The target is a nuclear transport factor 2 family protein from Bacteroidota.

Target sequence: MRFIFFGAFIFLMSLSALHAQSGNIEDRKEIMMVLAEQAMAWNEGNIPEYMNGYWRSDSLVFVGSKGVTKGWEKTLENYQSSYPNKAAMGTLKFDIVDLYPIADNTYFMIGKWHLTRLQGNLNGHFTLVWKLINGKWKIVSDHSS

Starting minibinder sequence: MDEKLEKKFAKQAEVAEEFAENFDDRREELDKLIEKAEKKGQGRKFQKYVYLLEQFYGKQPDGIFEEALLFDSFVKDIEELLE

Predicted complex (target, then binder):
């Protein structure tokens, strides 16, 4: 078990190093910091602060179970309507499955989200497109299921 | 066989193996440092880092060398903030 595990790990590390993925450590670090700040804001019951991870633009795209929402303000309103209090918000945990560049200053993220709530736990998956905008990494497209 | 390429893979394997062998010990040291900071009223500075470190806990070590570098980078940030 461990030998297969290390073998796969070495193979993946070698491919990443040869593709020059190591040069993106600071970008990945910054993106992960934004996601962590979002989780902390959510877990403090602060949806407006959670929204700081998203691109503040009418062009922001959010796709959820109820369809497509365009715009930062409408996305904020939908979160506040769907999660009207701390009990509804629960405790949020992210699991990052993958994070890789897809263009200059543009990353794709795949992850899992989990909400622990007294009224019943929820979970799902998401994909995010991150872009560097005015020196800050922002989510420009979010598809959560 | 390309001896230079084989040496590069062997070195990367050594780094990955050291990460996997030491991960639980470094995590336990960090948890103690963060607990110490919480007792001094400094815990809020570090909660996002605690959250980030959990991304590495329980993962199968089929991750890439970049995850080891990311983990080490976050550890260094925490150590600096506790200074």
């Amino acid at each position: 078990m461990r030998f297969i595990f290390f073998g796969a790990f070495i193979f993946l590390m070698s491919l990443s190093a040869l593709h020059a993925q190591s040069g993106n450590i600071e970008d990945r670090k910054e993106i992960m910091m934004v996601l962590a700040e979002q989780a902390m804001a959510w877990n403090e019951g602060n949806i407006p602060e959670y929204m700081n991870g998203y691109w503040r633009s009418d062009s922001l795209v959010f796709v959820g179970s109820k369809g497509v929402t365009k715009g930062w303000e409408k996305t904020l309103e939908n979160y506040q309507s769907s999660y009207p209090n701390k009990a509804a918000m629960g405790t949020l945990k992210f699991d990052i499955v993958d994070l890789y560049p897809i263009a200059d200053n543009t990353y794709f993220m795949i992850g899992k989200w989990h909400l622990t709530r007294l009224q019943g736990n929820l979970n799902g998956h998401f994909t995010l497109v991150w872009k560097l905008i005015n020196g800050k990494w922002k989510i420009v497209s979010d598809h959560s299921s | 066989m390309d001896e230079k390429l084989e040496k590069k893979f062997a070195k990367q394997a050594e780094v990955a193996e050291e990460f996997a062998e030491n991960f639980d010990d470094r995590r336990e040291e960090l948890d103690k440092l963060i607990e110490k900071a919480e007792k001094k009223g400094q815990g809020r500075k570090f909660q996002k880092y605690v959250y980030l470190l959990e991304q590495f806990y329980g993962k199968q070590p089929d991750g890439i060398f970049e995850e080891a570098l990311l983990f080490d980078s976050f550890v260094k940030d925490i150590e600096e903030l506790l200074e």

All structures and effects on binding described here come from computational predictions of the interface, not from measurements.

The first mutant changes binder Glu17 in helix 1 and Phe56 in helix 2, neither in steady contact with the target, and Asp77 in helix 3, which forms a salt bridge with target Lys29. True or false: the Glu17→Asp, Phe56→Asn, Asp77→Val mutant is predicted to bind less tightly than the starting design.

Result: True, and the starting design remains the current lead. The mutant cannot be placed reliably on the target. Losing the salt bridge may be responsible, but the three edits cannot be separated.

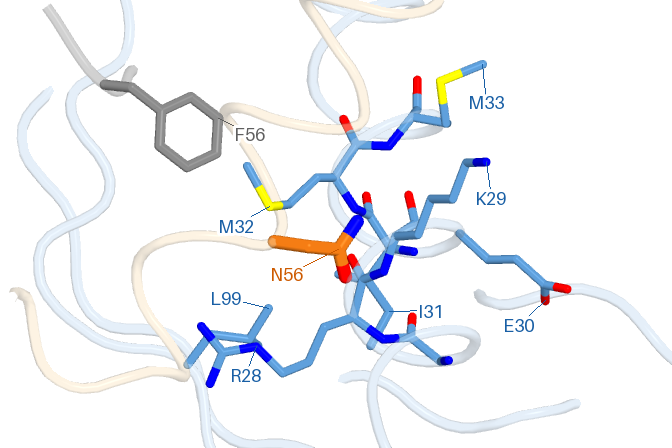
Phe56→Asn, overlaid on the earlier pose near target Met32 and Met33, with the old side chain gray, the new one orange and target residues blue. These views use one predicted model apiece and draw its polar contacts as dashes; the text goes by what most predictions agree on, which may be fewer bonds.

Binder Tyr49, in helix 2, rests against target Met33. Does Tyr49→Lys improve predicted binding?

Result: No, it makes predicted binding worse, and no convincing complex emerges. An aromatic ring probably covers methionine's nonpolar side chain better than a flexible, charged lysine can.

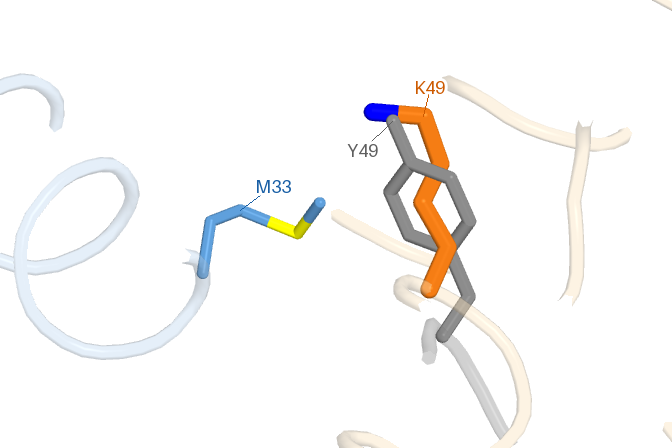
Tyr49→Lys beside target Met33.

Binder Glu66, in helix 3, touches target Gln21 and Ser22, hydrogen bonds to the latter's backbone and forms a salt bridge with target Arg28. Is Glu66→Asp an upgrade over the current lead?

Result: No, it is a predicted sideways move and is not kept. The shorter acid retains only the salt bridge, and as the binder shifts, its Ser73 stops packing against target Lys29. In this setting, keeping the charge may be enough.

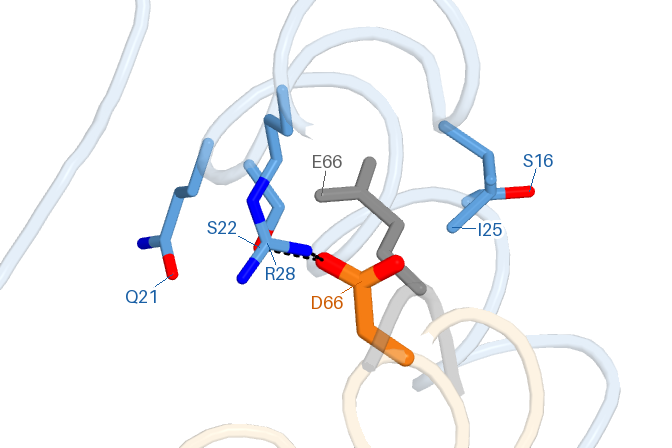
Glu66→Asp near target Gln21, Ser22 and Arg28.

Binder Pro61 lies in a loop with no lasting target contact, while Leu70, in helix 3, nestles against target Ile25, Arg28 and Lys29. Is the Pro61→Leu, Leu70→Tyr mutant worth pursuing?

Result: No, it is expected to bind worse, and its placement is uncertain. Tyrosine may be too bulky for leucine's space, though removing proline could also loosen the loop.

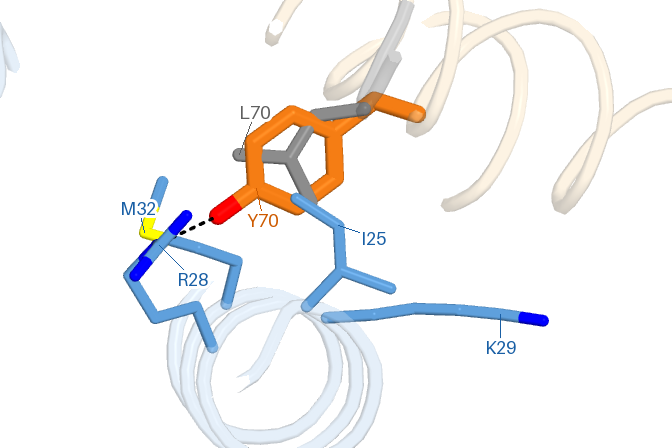
Leu70→Tyr among target Ile25, Arg28, Lys29 and Met32.

Binder Leu69, in helix 3, leans on target Ile25, whereas nearby Glu67 and helix 1's Phe9 have no consistent target partner. How would binding shift with Phe9→Tyr, Glu67→Gln and Leu69→Gln?

Result: It is predicted to stay about the same, so the current lead stands. Gln69 still meets target Ile25, although the binder moves and its Glu66 leaves target Gln21. Glutamine's methylene groups may supply enough nonpolar surface to stand in for leucine.

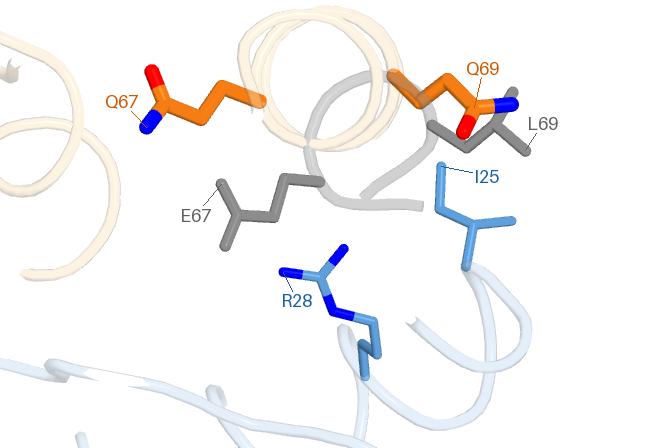
Leu69→Gln and Glu67→Gln with target Ile25 and Arg28.

The next mutant revisits binder Leu70, which lies against target Ile25, Arg28 and Lys29, along with Phe9 and loop residue Asp62, both without steady target contacts. True or false: the Phe9→Ile, Asp62→Ser, Leu70→Tyr mutant is predicted to bind less tightly than the current lead.

Result: True, modelled binding weakens, and no dependable arrangement is found. Tyr70 has now fared poorly with different companions, which points toward crowding there without proving it.

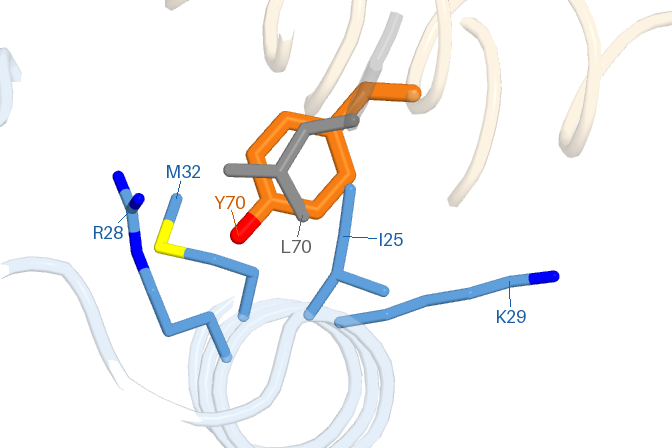
Leu70→Tyr shown with target Ile25, Arg28, Lys29 and Met32.

Binder Leu70 can also be made smaller where it meets target Ile25, Arg28 and Lys29, here alongside a charge reversal at noncontacting Glu17. Does Glu17→Lys with Leu70→Val improve predicted binding?

Result: No, the pair is computed to be roughly neutral and is dropped. Val70 only grazes target Ile25 and Lys29. The binder shifts, its Tyr51 losing a hydrogen bond to the target Phe94 backbone and its Glu66 leaving target Gln21, while its Phe56 reaches target Met32. That new nonpolar contact may offset the losses.

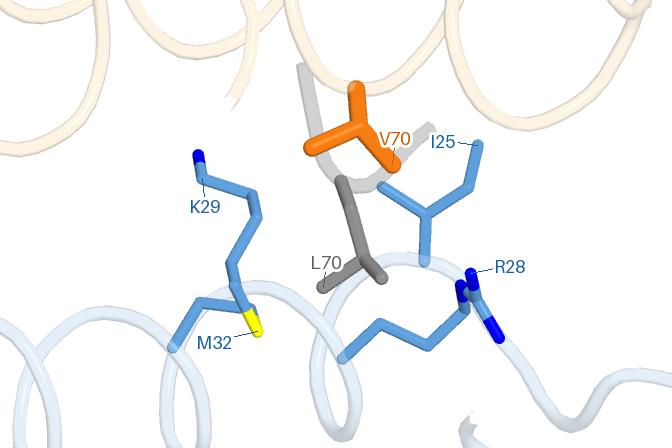
Leu70→Val facing target Ile25, Arg28, Lys29 and Met32.

Binder Leu70's partners on the target include two positively charged residues, Arg28 and Lys29, as well as Ile25. Is Leu70→Asp alone an upgrade?

Result: No, it is a predicted downgrade, with no trustworthy bound position. Arginine and lysine have nonpolar stems beneath their charged tips. Together with isoleucine, these probably form a greasy patch that accepts leucine or valine but suits a short, charged side chain poorly.

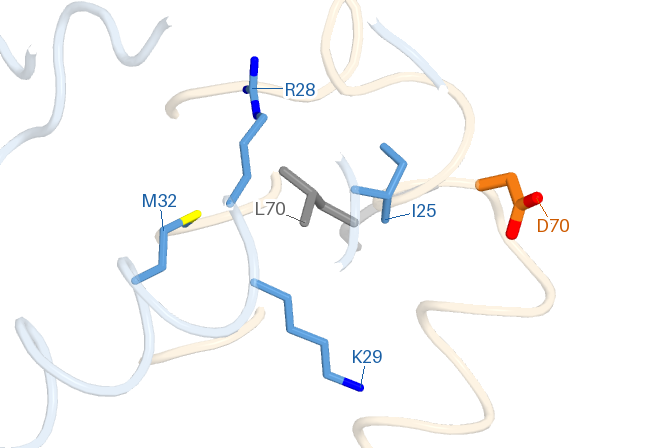
Leu70→Asp, overlaid on the earlier pose beside target Ile25, Arg28, Lys29 and Met32.

Binder Lys45 sits in helix 2 and makes no sustained contact with the target. Is the Lys45→Glu mutant worth pursuing?

Result: Yes, it is predicted to bind better and becomes the current lead. Glu45 has no steady target partner either, but the binder moves so that its Arg44 meets target Met40 and Glu44, while its Phe74 leaves target Met33. The effect seems indirect, perhaps arising from a changed charge balance around binder Arg44.

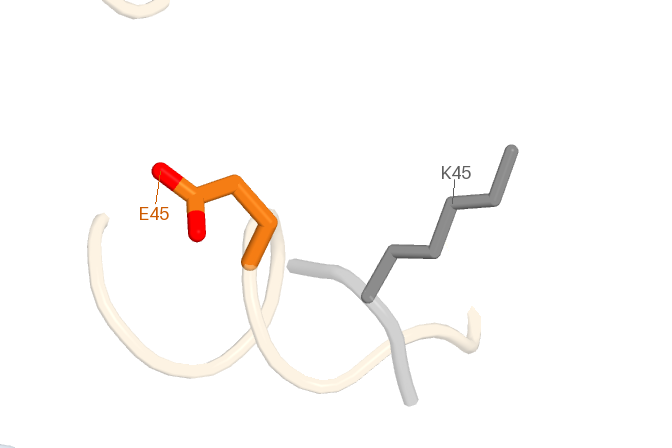
Lys45→Glu, with no target residue near enough to draw.

Binder Ile64 is a loop residue without a regular target contact. Ser73, in helix 3, touches and hydrogen bonds to target Lys29 in the current lead. How would binding shift with Ile64→Thr and Ser73→Ala?

Result: It is predicted to strengthen greatly, and both edits join the current lead. Thr64 stays off the interface, and Ala73 just brushes target Ile25 and Lys29. In the shifted complex, binder Tyr51 gains target Met40 and Asn43, and binder Gln55 gains target Ala39. Those two binder residues lose hydrogen bonds to the backbone of target Phe94 and Ile96, respectively, and binder Arg44 stops packing against target Glu44. A snugger seat for helix 2 may outweigh these losses, though neither edit can be credited alone.

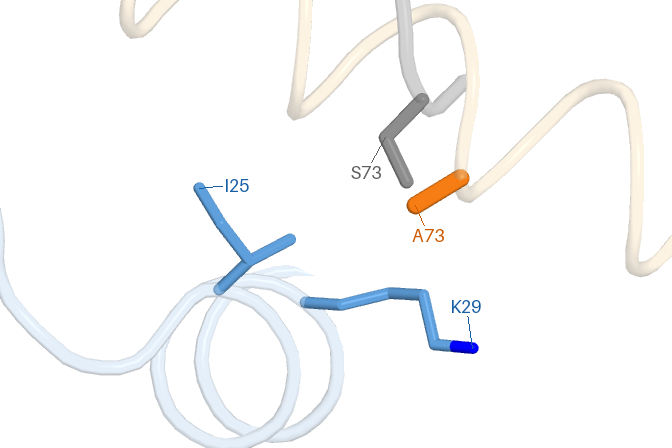
Ser73→Ala next to target Ile25 and Lys29.

Binder Glu66 now only skims target Ser22 and Ile25. True or false: in this setting, the Glu66→Asp mutant is predicted to bind less tightly than the current lead.

Result: True, and the predicted loss is large. Asp66 packs against target Arg28 and forms a salt bridge with it, while binder Arg44 pairs with target Glu37. However, binder Tyr51 and Gln55 lose their new packing against target Met40, Asn43 and Ala39. The shorter acid may draw the binder out of a favorable fit that the starting design lacks, which would explain why the same edit is neutral there.

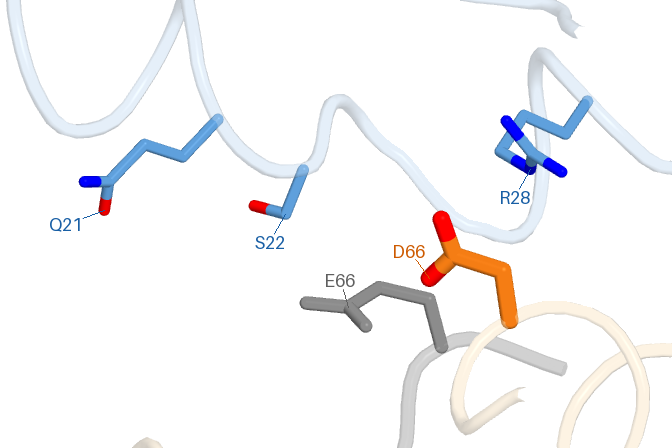
Glu66→Asp alongside target Gln21, Ser22 and Arg28.

Binder Gln55, in helix 2, lies against target Ala39 and Lys93. It hydrogen bonds to the backbone of target Leu92 and Phe94, and through its own backbone to target Lys93. Binder Ile78 and Leu82, in helix 3, lack steady target contacts. Do Gln55→Met, Ile78→Leu and Leu82→Ile improve predicted binding?

Result: Yes, the prediction improves, and all three enter the current lead. Met55 gives up the hydrogen bonds and tucks against target Ala36, Ala39, Lys93 and Phe94. As the pose adjusts, binder Ala73 gains packing against target Lys29 while binder Asp77 loses it, and binder Glu67 loses a salt bridge to target Arg28. Flexible, nonpolar methionine plausibly suits its largely hydrophobic surroundings, although the other edits may contribute.

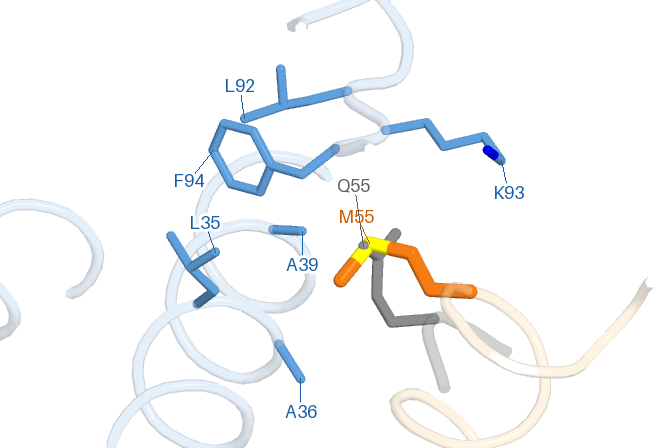
Gln55→Met among target Ala36, Ala39, Leu92, Lys93 and Phe94.

Binder Asp2 and Glu83 sit at the chain's ends, off the interface, while Glu66 makes only glancing contact with target Ile25. Is the combination of Asp2→Thr, Glu66→Asp and Glu83→Ala an upgrade?

Result: No, it is a steep predicted downgrade. Binder Asp66 and Arg44 again form salt bridges with target Arg28 and Glu37, respectively, and binder Gln47 reaches target Met40. Meanwhile, binder Tyr51 loses target Met40 and a hydrogen bond to target Asn43, and binder Met55 leaves target Ala36. The resemblance to the previous Glu66→Asp mutant suggests that this edit again unseats helix 2.

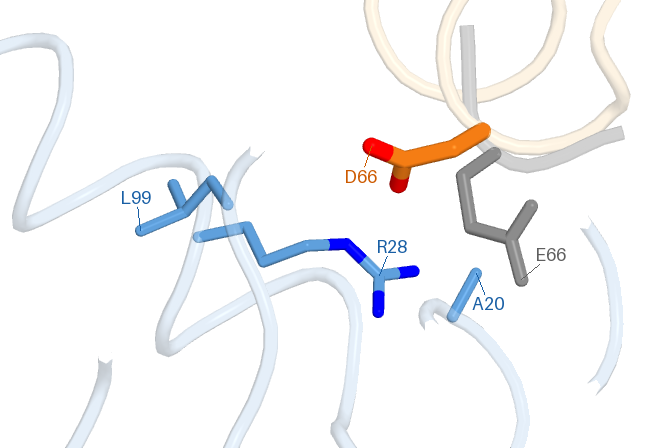
Glu66→Asp near target Ala20, Arg28 and Leu99, with the old binder overlaid on the new pose.

Binder Phe23 in helix 1 and loop residues Asp62 and Gly63 have no persistent target contacts. Is the Phe23→Leu, Asp62→Ser, Gly63→Ala mutant worth pursuing?

Result: No, it is expected to bind far worse. Binder Arg44 pairs with target Glu37 and binder Lys48 meets target Met33, but binder Tyr51 and Met55 suffer the same losses as in the preceding mutant. Direct contacts at the edited positions do not explain this; a change in the binder's own packing or loop shape might.

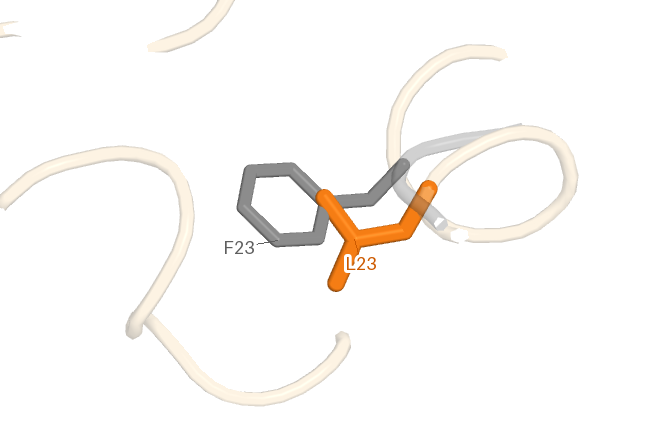
Phe23→Leu, with the old binder overlaid on the new pose and no target residue within drawing range.

Binder Glu6, in helix 1, does not steadily engage the target. How would binding shift with Glu6→Ala?

Result: Predicted binding hardly shifts, and the edit is left out. Ala6 also stays off the interface, so this charge probably matters little.

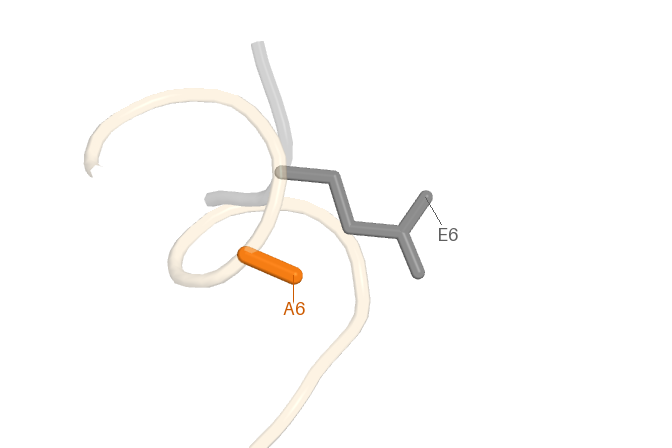
Glu6→Ala, with the old binder overlaid on the new pose and no target residue close enough to show.

Like Glu6, binder loop residue Gly58 has no regular target partner. True or false: the Glu6→Ala, Gly58→Glu mutant is predicted to bind less tightly than the current lead.

Result: True, computed binding is weaker, even though Glu58 lightly touches target Lys93 and binder Lys48 gains target Met40. Since Glu6→Ala alone is neutral, Gly58→Glu is the likely cause. Glycine allows backbone angles that other residues resist, and the loop may need that freedom.

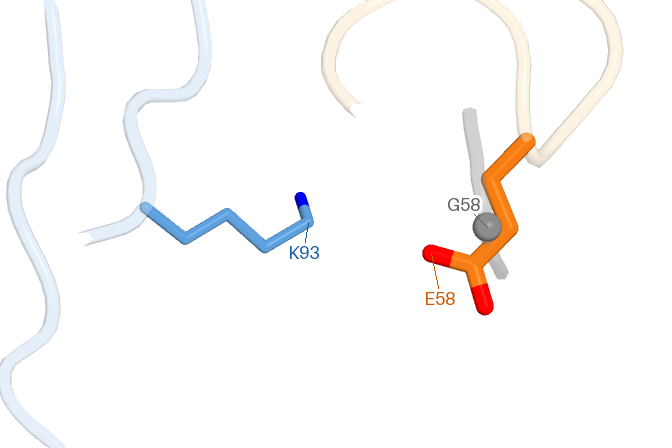
Gly58→Glu beside target Lys93.

Binder Glu6 and Gly63 remain off the interface in the current lead, and Glu66 just grazes target Ile25. Do Glu6→Ala, Gly63→Ala and Glu66→Asp improve predicted binding?

Result: No, they make it far worse in the prediction. The binder adopts a different pose, with Asp66 against target Ser22 and Arg28. Both Gly63→Ala and Glu66→Asp appear in earlier large losses, and either or both could be responsible.

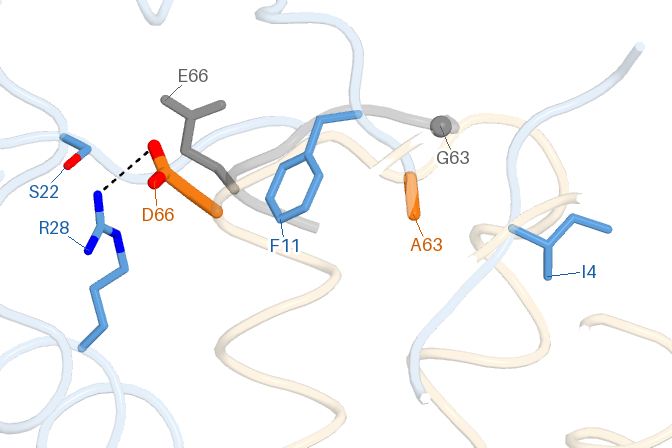
Glu66→Asp and Gly63→Ala with target Ile4, Phe11, Ser22 and Arg28, the old binder overlaid on the new pose.

The best design overall carries Lys45→Glu, Gln55→Met, Ile64→Thr, Ser73→Ala, Ile78→Leu and Leu82→Ile. It has a confidently modelled interface and is predicted to bind far better than the starting design.

Final sequence: MDEKLEKKFAKQAEVAEEFAENFDDRREELDKLIEKAEKKGQGREFQKYVYLLEMFYGKQPDGTFEEALLFDAFVKDLEELIE

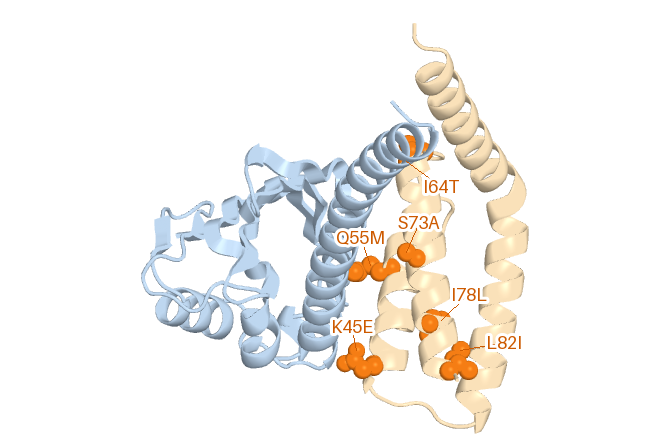
The final complex, with the target pale blue, the binder pale orange and side chains that differ from the start as orange spheres.

Against this target, the predictions favor a nonpolar, partly aromatic binder face. In helix 2, Tyr49 and Leu52 cover target Met33, while binder Leu52, Phe56 and Tyr57 gather around target Met32. Binder Tyr51 rests on target Ala39 and Met40 and hydrogen bonds to target Asn43. Binder Met55 and Phe56 span from the target's helix to its strand around Phe94. In helix 3, binder Leu69, Leu70, Ala73 and Phe74 together cover target Ile25, Arg28, Lys29 and Met32. Position 70 appears to need a moderately sized aliphatic side chain, a small one suits 73, and 69 tolerates glutamine. Salt bridges flank this packing, linking binder Arg44, Lys48 and Asp77 to target Glu44, Glu37 and Lys29, respectively, and glutamate is favored over lysine at binder position 45.

The predictions argue against lysine at binder position 49, aspartate and probably tyrosine at 70, and aspartate at 66 once helix 2 has its improved fit. They also suggest leaving the loop glycines at 58 and 63 alone. Above all, they favor preserving the packing around binder positions 51 and 55 over gaining salt bridges at its expense.